# Fitting a nanobody to the KH-like domain of Der

How can a nanobody cover aromatic rings while also satisfying the charged and polar groups between them? This site on the KH-like domain of the GTPase Der, from Hyphomonas neptunium, poses that problem. Its helices and loops mix tryptophan, tyrosine, phenylalanine and histidine with acidic side chains, which are costly to remove from water.

Target sequence: ARAKTGDLNRWLRHTVEHHPPPSVQGKRIKPRYMAQMKARPPTFVLIASRGDQMPEGYKRYLVNGIREAFDMHGVPIRLFVRQGK

Starting nanobody: QLQLVESGGGLVQAGGSMRLSCAASGTSPIASMGWHRQAPGKQRELVAKINDFIIRYDDSVKGRFTISRDNTKNTVYLQMNSLKVEDTAVYYCAATTVPNLTRTYWGQGTQVTVSS

Computed backbone of the complex, before any changes:
């Protein structure tokens, strides 16, 4: 299963606007961009400021959101978060 | 907080058509909307689902049922054509919202009865 990059980033912006990542040590984590690297299994990379500090709970939230938005049920989904500007 | 109000159910002869509507109200942004059904003695099952990216149908209704929504995306419809006795069930509107994707909001259900 593969999501178009434009749809993925529109989904990301909407999702983050309504439920942003929690702050860590008083500093915000800012998701910037997402790309799908592989289709089997669906594998995504998220670029975020302070992304190395993103809580596991929020990562699971994003994975669940991808599954629901792009109908990727019944398959493992991998999400890697990288720090970026 | 989301409330879902269904309408449109009732009795129809096999081969007939029926349209269900579901209006959502509340403050939570909607992630997806859809229809599930539950026949007597069976588990609730997905019929159709719509969001900004995909439309999905159960294989048993493909080509016969059409899901759509209005311009506001707060009202979802299910057009059911070529109805069969096997389509008899309580039909439930379902929705998920952005803050809590694991929670499903349900309508009260509307009975659809298809007679031979």
């Amino acid at each position: 299963a593969r999501a178009k990059t434009g749809d993925l980033n529109r989904w990301l912006r909407h999702t983050v606007e309504h439920h942003p990542p929690p702050s860590v040590q008083g500093k915000r984590i800012k998701p910037r961009y997402m790309a799908q690297m592989k289709a089997r299994p669906p594998t995504f990379v998220l670029i975020a400021s302070r992304g190395d500090q993103m809580p596991e709970g929020y990562k699971r939230y994003l994975v669940n959101g991808i599954r629901e938005a792009f109908d990727m049920h019944g398959v493992p989904i991998r999400l890697f978060v990288r720090q970026g500007k | 907080q989301l409330q879902l109000v269904e309408s449109g159910g009732g009795l129809v002869q096999a081969g007939g058509s029926m349209r269900l509507s579901c209006a959502a109200s509340g403050t939570s942004p909607i992630a997806s909307m859809g229809w599930h059904r539950q026949a007597p003695g069976k588990q609730r099952e997905l019929v159709a689902k719509i969001n900004d990216f995909i439309i999905r149908y159960d294989d048993s209704v493909k080509g016969r049922f059409t899901i759509s929504r209005d311009n506001t995306k707060n009202t979802v419809y299910l057009q059911m054509n070529s109805l069969k006795v096997e389509d008899t069930a309580v039909y439930y509107c379902a929705a998920t919202t952005v803050p809590n994707l694991t929670r499903t909001y349900w309508g009260q259900g509307t009975q659809v009865t298809v007679s031979s």

All structures here are modelled, so every effect on binding is a prediction rather than a measurement. Residues are numbered sequentially along each chain, not by an antibody scheme. Every swap is in the binder, and each mutant is compared with the parent sequence, meaning the best design so far. The starting nanobody has no reliable placement on the target.

## 1. D52T, V98L and T102S

With D52T, V98L and T102S, computed binding stays about level, and the parent sequence is retained. In the binder's CDR3 loop, Leu98 rests against target His18, while neither Thr52 nor Ser102 finds a steady partner. That contact brings no evident net benefit.

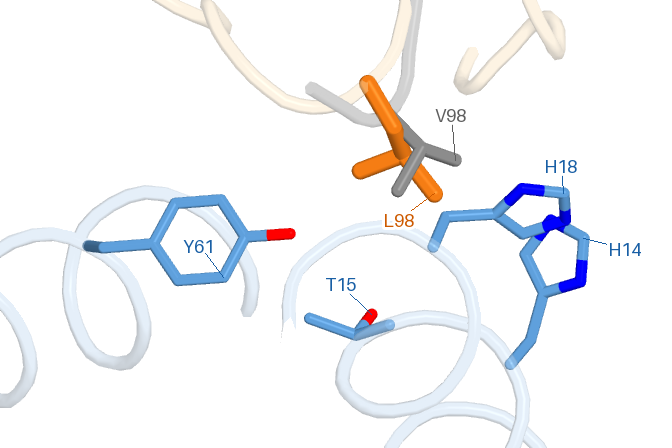
V98L is shown near target His14, Thr15, His18 and Tyr61, with the old side chain gray, the new one orange and target residues blue. These views use one predicted model apiece and draw its polar contacts as dashes; the discussion ignores those that don't recur across predictions.

## 2. P29L, D52Y and R56H

Combining P29L, D52Y and R56H makes computed binding go down, so the swaps are dropped. Neither this mutant nor its parent can be placed with confidence, which leaves no contacts to explain the decline.

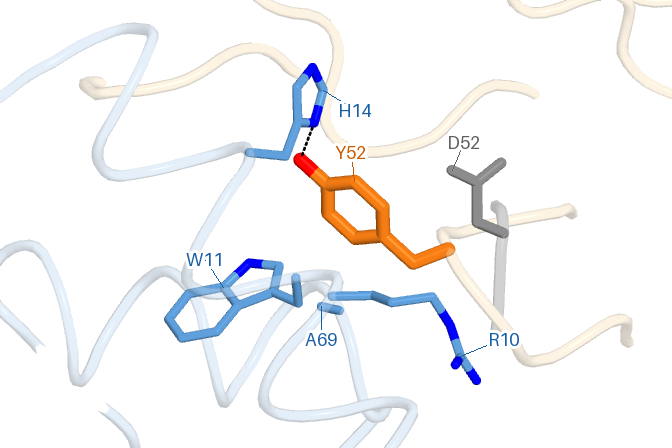
D52Y is shown with target Arg10, Trp11, His14 and Ala69.

## 3. T96R and V98Y

The modelled interaction gets stronger with T96R and V98Y, and both enter the parent sequence. The binder now has a defined pose: its Arg96 forms a salt bridge with target Glu68, and its Tyr98 lies against target Thr15, His18 and Tyr61. Charge pairing, the broad ring or both may help anchor CDR3.

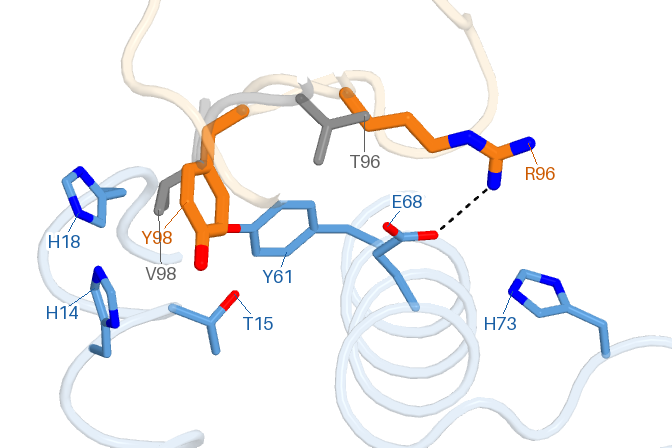
V98Y and T96R appear with target His14, Thr15, His18, Tyr61, Glu68 and His73.

## 4. N51T

N51T alone sends computed binding sharply up and is carried forward. In CDR2, Asn51 hydrogen-bonds to the backbone of target Glu68 and Ala69. Thr51 keeps only the Ala69 bond, along with packing against that residue. Nearby, binder Ile54 gains contact with target Phe70, while binder Phe53 loses target Arg10. The compact threonine may seat the loop better in this parent, despite giving up a hydrogen bond.

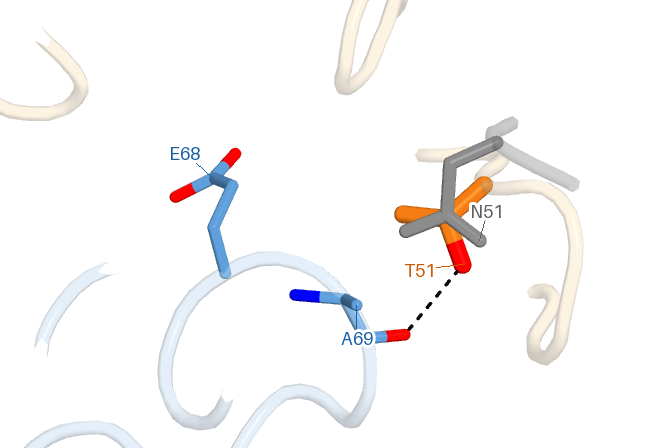
N51T is shown beside target Glu68 and Ala69.

## 5. R56N, Y98Q and L101N

R56N, Y98Q and L101N make the modelled interaction much weaker and are set aside. Binder position 56 trades a salt bridge with target Asp71 for a hydrogen bond. Gln98 only grazes the patch that tyrosine covers, and Asn101 replaces packing against target Tyr61 and Asn64 with a bond to the Asn64 backbone. Binder Lys49 also loses its bond to the target's Glu68 backbone. The amides appear to repay little of the lost packing and charge pairing.

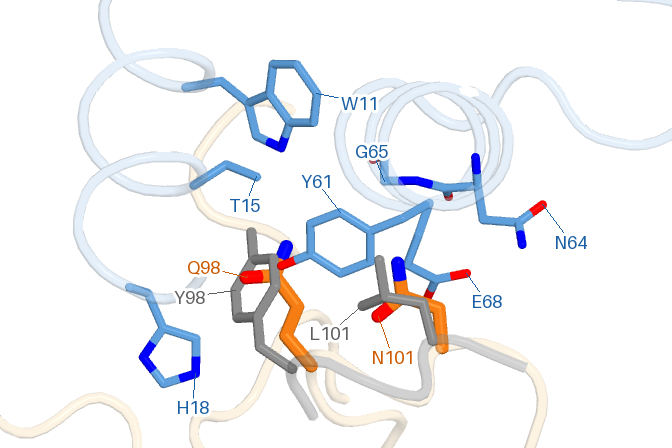
Y98Q and L101N appear with target Trp11, Thr15, His18, Tyr61 and Asn64.

## 6. S32R, T51L and F53I

After S32R, T51L and F53I, computed binding goes down steeply, and the parent stands. In the parent, binder Ser32 hydrogen-bonds to target Glu68, Thr51 bonds to the target's Ala69 backbone, and Phe53 lies among target Asp7, Trp11, Ala69 and Phe70. The mutant has no dependable pose. Crowding at the small polar positions or loss of the ring could be responsible.

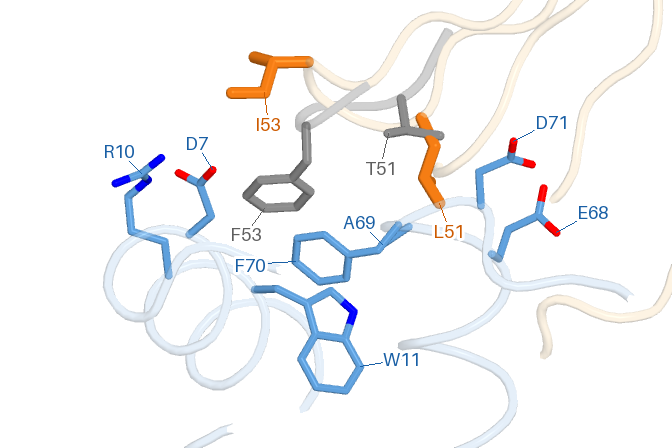
F53I and T51L are laid onto the parent's pose near target Asp7, Trp11, Ala69 and Phe70.

## 7. I54S, Y98V and L101Y

Computed binding goes up with I54S, Y98V and L101Y, making this mutant the parent sequence. Like leucine, binder Tyr101 meets target Tyr61 and Asn64, but it also reaches Gly65 and Glu68 and hydrogen-bonds to Thr15. The binder's smaller Ser54 and Val98 make only glancing contact, and its Lys49 loses a bond to the target's Glu68 backbone. Tyrosine's reach plausibly outweighs these losses, although its effect is not isolated.

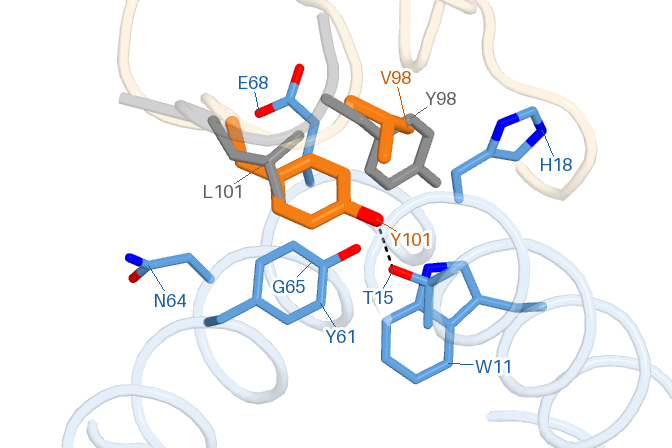
L101Y and Y98V appear with target Thr15, His18, Tyr61, Asn64, Gly65 and Glu68.

## 8. P29G, R96S and Y101L

P29G, R96S and Y101L leave the modelled interaction far weaker, and none is kept. Each shortens a contacting side chain. Binder Gly29 scarcely reaches target His18, Ser96 gives up the salt bridge and most contact with target Glu68, and Leu101 retains only target Asn64. The penalty may be spread across CDR1 and CDR3.

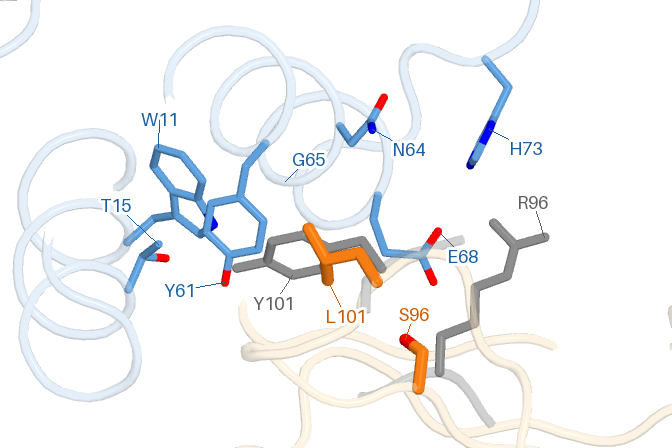
Y101L and R96S appear with target Thr15, Tyr61, Asn64, Gly65 and Glu68.

## 9. F53W and R96K

With F53W and R96K, computed binding goes down, so the parent is unchanged. Binder Trp53 touches the same target residues as phenylalanine, and Lys96 preserves the salt bridge to target Glu68. Binder Ser54 even gains packing against target Phe70. These contacts do not explain the decline.

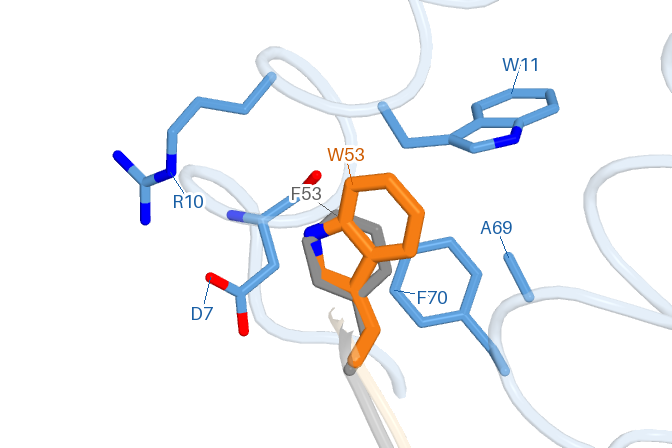
F53W is shown with target Asp7, Arg10, Trp11, Ala69 and Phe70.

## 10. T51L, F53N and S54W

The modelled interaction gets much weaker with T51L, F53N and S54W, which are discarded. No reliable pose remains. Binder Leu51 lacks a hydroxyl for the target's Ala69 backbone, Asn53 offers no ring to target Trp11 and Phe70, and Trp54 adds bulk where serine only skims the surface. Any of these could unseat CDR2.

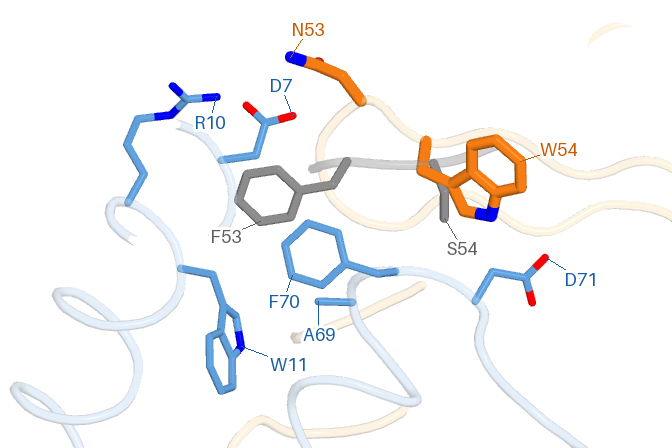
S54W and F53N are laid onto the parent's pose near target Trp11, Ala69, Phe70 and Asp71.

## 11. S32T, S54T and R96I

S32T, S54T and R96I make computed binding go up, and all join the parent sequence. Binder Thr32 keeps serine's hydrogen bond to target Glu68, while Thr54 turns a light touch into packing against target Phe70 and Asp71. Binder Ile96 lies against target Glu68, which loses its salt bridges to binder positions 96 and 49. Closer packing may be worth more here than those charge pairs.

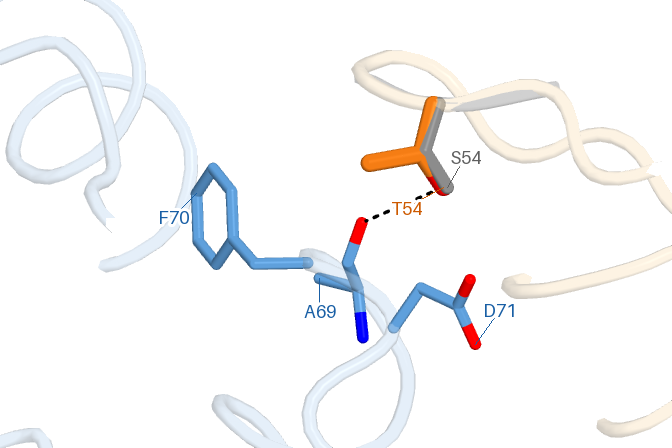
S54T is shown with target Ala69, Phe70 and Asp71.

## 12. K49N, F53Q and I96N

For K49N, F53Q and I96N, computed binding goes far down, and the parent stays. Binder Lys49 in the parent forms a salt bridge with target Asp71 and a hydrogen bond with target His73, while binder Phe53 and Ile96 supply nonpolar packing. The mutant cannot be placed reliably, perhaps because amides replace neither the charge nor the hydrophobic surface.

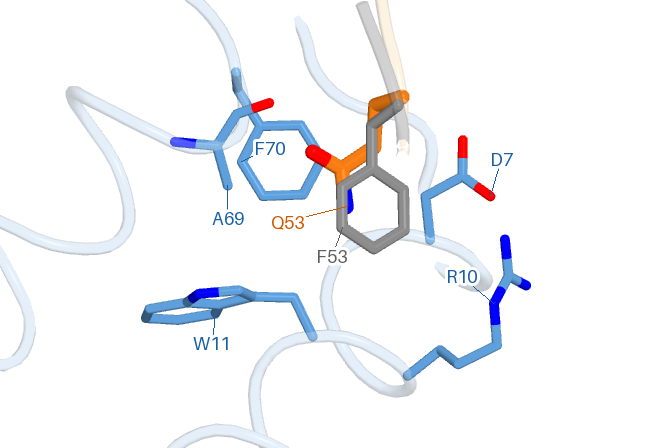
F53Q is laid onto the parent's pose near target Asp7, Arg10, Trp11, Ala69 and Phe70.

## 13. T54S, I96R and P99K

T54S, I96R and P99K leave the modelled interaction about the same and are not adopted. Binder Ser54 keeps target Phe70 and bonds to the Ala69 backbone, while Arg96 pairs with target Glu68. Binder Lys99 exchanges proline's packing against target His19 and Tyr61 for a bond to the His18 backbone. Binder Phe53, Val98 and Tyr101 also add contacts, so gains and losses may cancel.

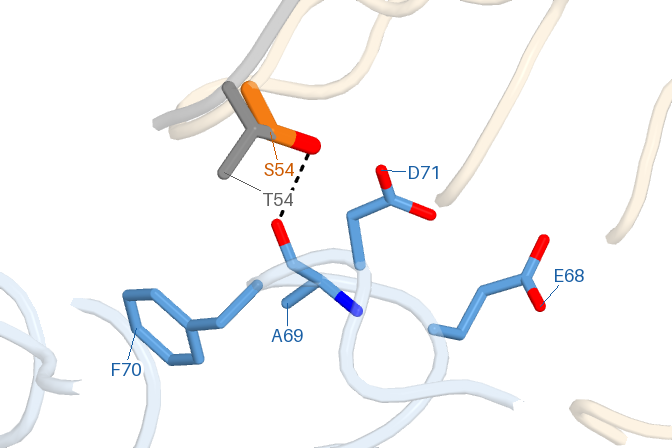
T54S is shown with target Glu68, Ala69, Phe70 and Asp71.

## 14. T51V, R56T and V98S

Computed binding goes down sharply with T51V, R56T and V98S, and none is retained. The pose becomes uncertain. Binder Val51 resembles threonine in shape, but its side chain cannot hydrogen-bond to target Ala69. Thr56 has no charge for target Asp71, and Ser98 offers less surface to target His18. Their separate costs are unresolved.

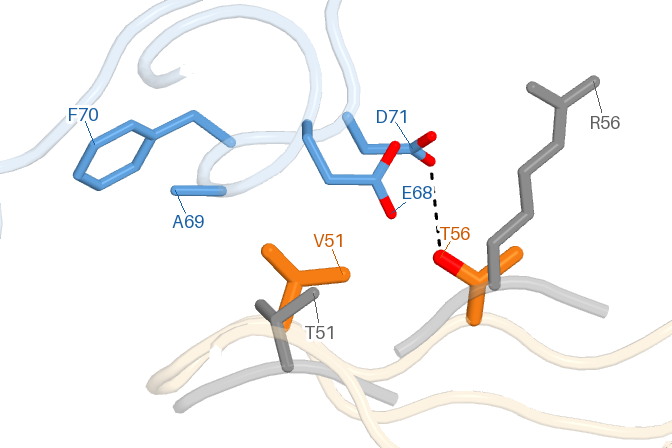
T51V and R56T appear with target Glu68, Ala69, Phe70 and Asp71.

## 15. K49Q, T51N and P99M

With K49Q, T51N and P99M, computed binding holds roughly steady, and the parent remains. Binder Gln49 only brushes target Asp71 and His73, Asn51 adds a bond to the target's Glu68 backbone, and Met99 keeps target His19 but not Tyr61. Binder Val98 gains a backbone bond to target Tyr61, and Tyr101 gains packing against target Trp11 and Thr15. Reversing the swap of mutant 4 costs nothing overall, suggesting compensation or an effect that depends on its neighbours.

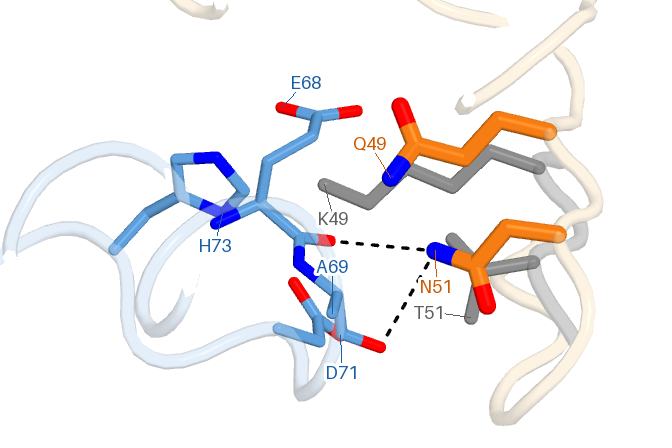
T51N and K49Q appear with target Glu68, Ala69, Asp71 and His73.

## 16. T54K, R56H and V98S

T54K, R56H and V98S greatly weaken the modelled interaction and are dropped. Binder Lys54 preserves threonine's packing partners, but His56 loses the salt bridge to target Asp71, and Ser98 hardly meets target His18. Binder Tyr101 also loses its hydrogen bonds to target Trp11 and Thr15. As in mutant 14, positions 56 and 98 change together, and either could matter.

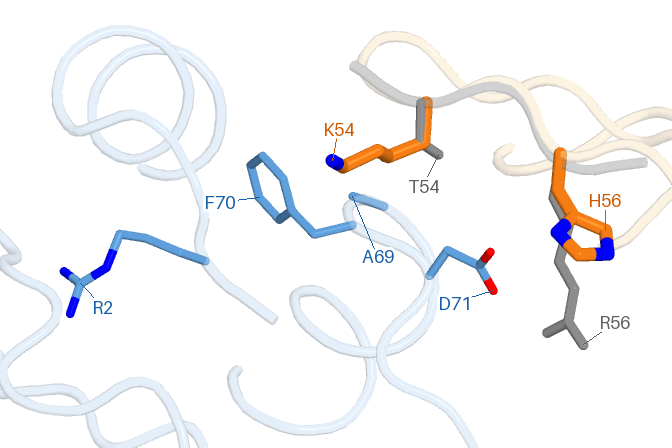
T54K and R56H appear with target Arg2, Ala69, Phe70 and Asp71.

## 17. T54S and I96R

Pairing T54S with I96R sends computed binding far down, so the parent is kept. Binder Ser54 bonds to the target's Ala69 backbone and Arg96 pairs with target Glu68, but both give up packing. Binder Tyr101 loses its bonds to target Trp11 and Thr15. Mutant 13 differs only by P99K, which apparently offsets the penalty in that setting.

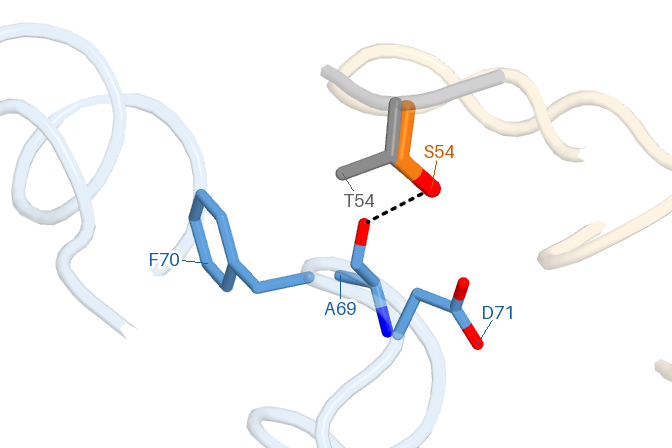
T54S is shown with target Ala69, Phe70 and Asp71.

## 18. I96R

I96R by itself makes the modelled interaction much weaker and is not kept. Binder Arg96 still lies against target Glu68 and adds a salt bridge. However, binder Pro99 loses target His19, and Tyr101 loses its bonds to target Trp11 and Thr15. Arginine features in the gain of mutant 3, but compared with isoleucine it seems to disturb the rest of CDR3.

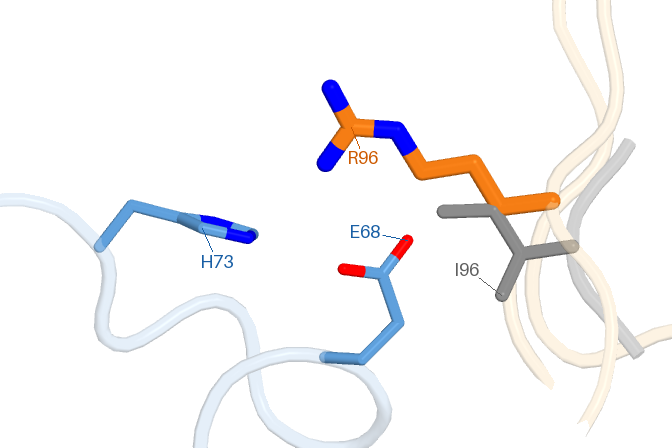
I96R is shown with target Glu68 and His73.

## 19. R56E

With R56E, computed binding goes down steeply, and the parent stands. Binder Arg56 rests against target Asp71 and forms a salt bridge with it, whereas the glutamate mutant has no trustworthy pose. Replacing attraction with repulsion between carboxylates is the likely cause.

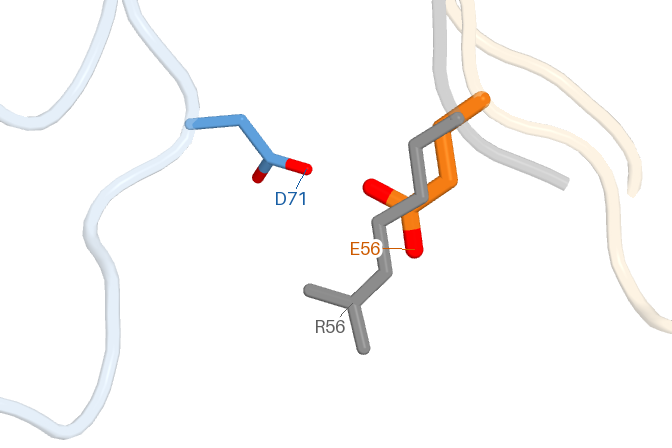
R56E is shown beside target Asp71.

## What the predictions favor

The best design overall is mutant 11, with a confidently modelled interface and much stronger computed binding than the start. Its net swaps are S32T, N51T, I54T, T96I and L101Y.

Final nanobody: QLQLVESGGGLVQAGGSMRLSCAASGTSPIATMGWHRQAPGKQRELVAKITDFTIRYDDSVKGRFTISRDNTKNTVYLQMNSLKVEDTAVYYCAAITVPNYTRTYWGQGTQVTVSS

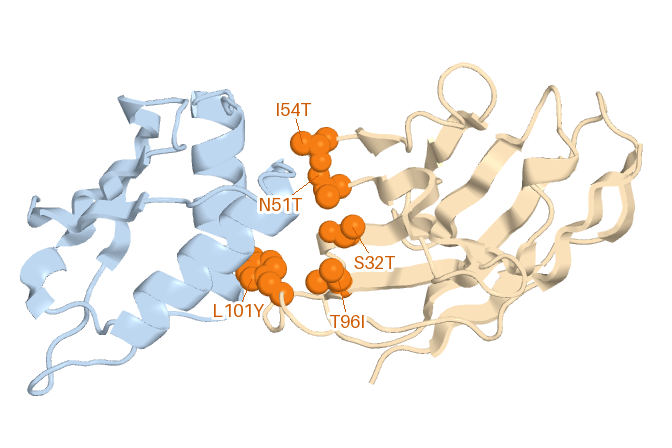
The whole final complex shows the target in pale blue and the binder in pale orange, with side chains that differ from the start as orange spheres.

In the binder's CDR2, the predictions favor positive charge facing target Asp71, especially from Arg56, while Lys49 appears more replaceable. They favor a compact hydrogen-bond donor at position 51 for the target's Ala69 backbone, preferably threonine, though asparagine serves in one combination. Binder Phe53 covers target Trp11 and Phe70, and Thr54 packs alongside, although neither is tested alone.

In CDR3, the predictions favor a branched, nonpolar Ile96 against target Glu68, and a Tyr101 that both packs along the helix bearing target Tyr61 and hydrogen-bonds to target Trp11 and Thr15. Binder Pro29, Val98 and Pro99 cover the target's histidine patch around His18, while a small hydroxyl side chain at binder position 32 gives target Glu68 a polar partner.

The clearest choices to avoid are glutamate at binder position 56 and arginine in place of Ile96. Combinations that put an aliphatic residue at 51, replace Phe53 or shrink Val98 to serine also lower predicted binding. An added salt bridge or hydrogen bond must be weighed against the contacts it displaces.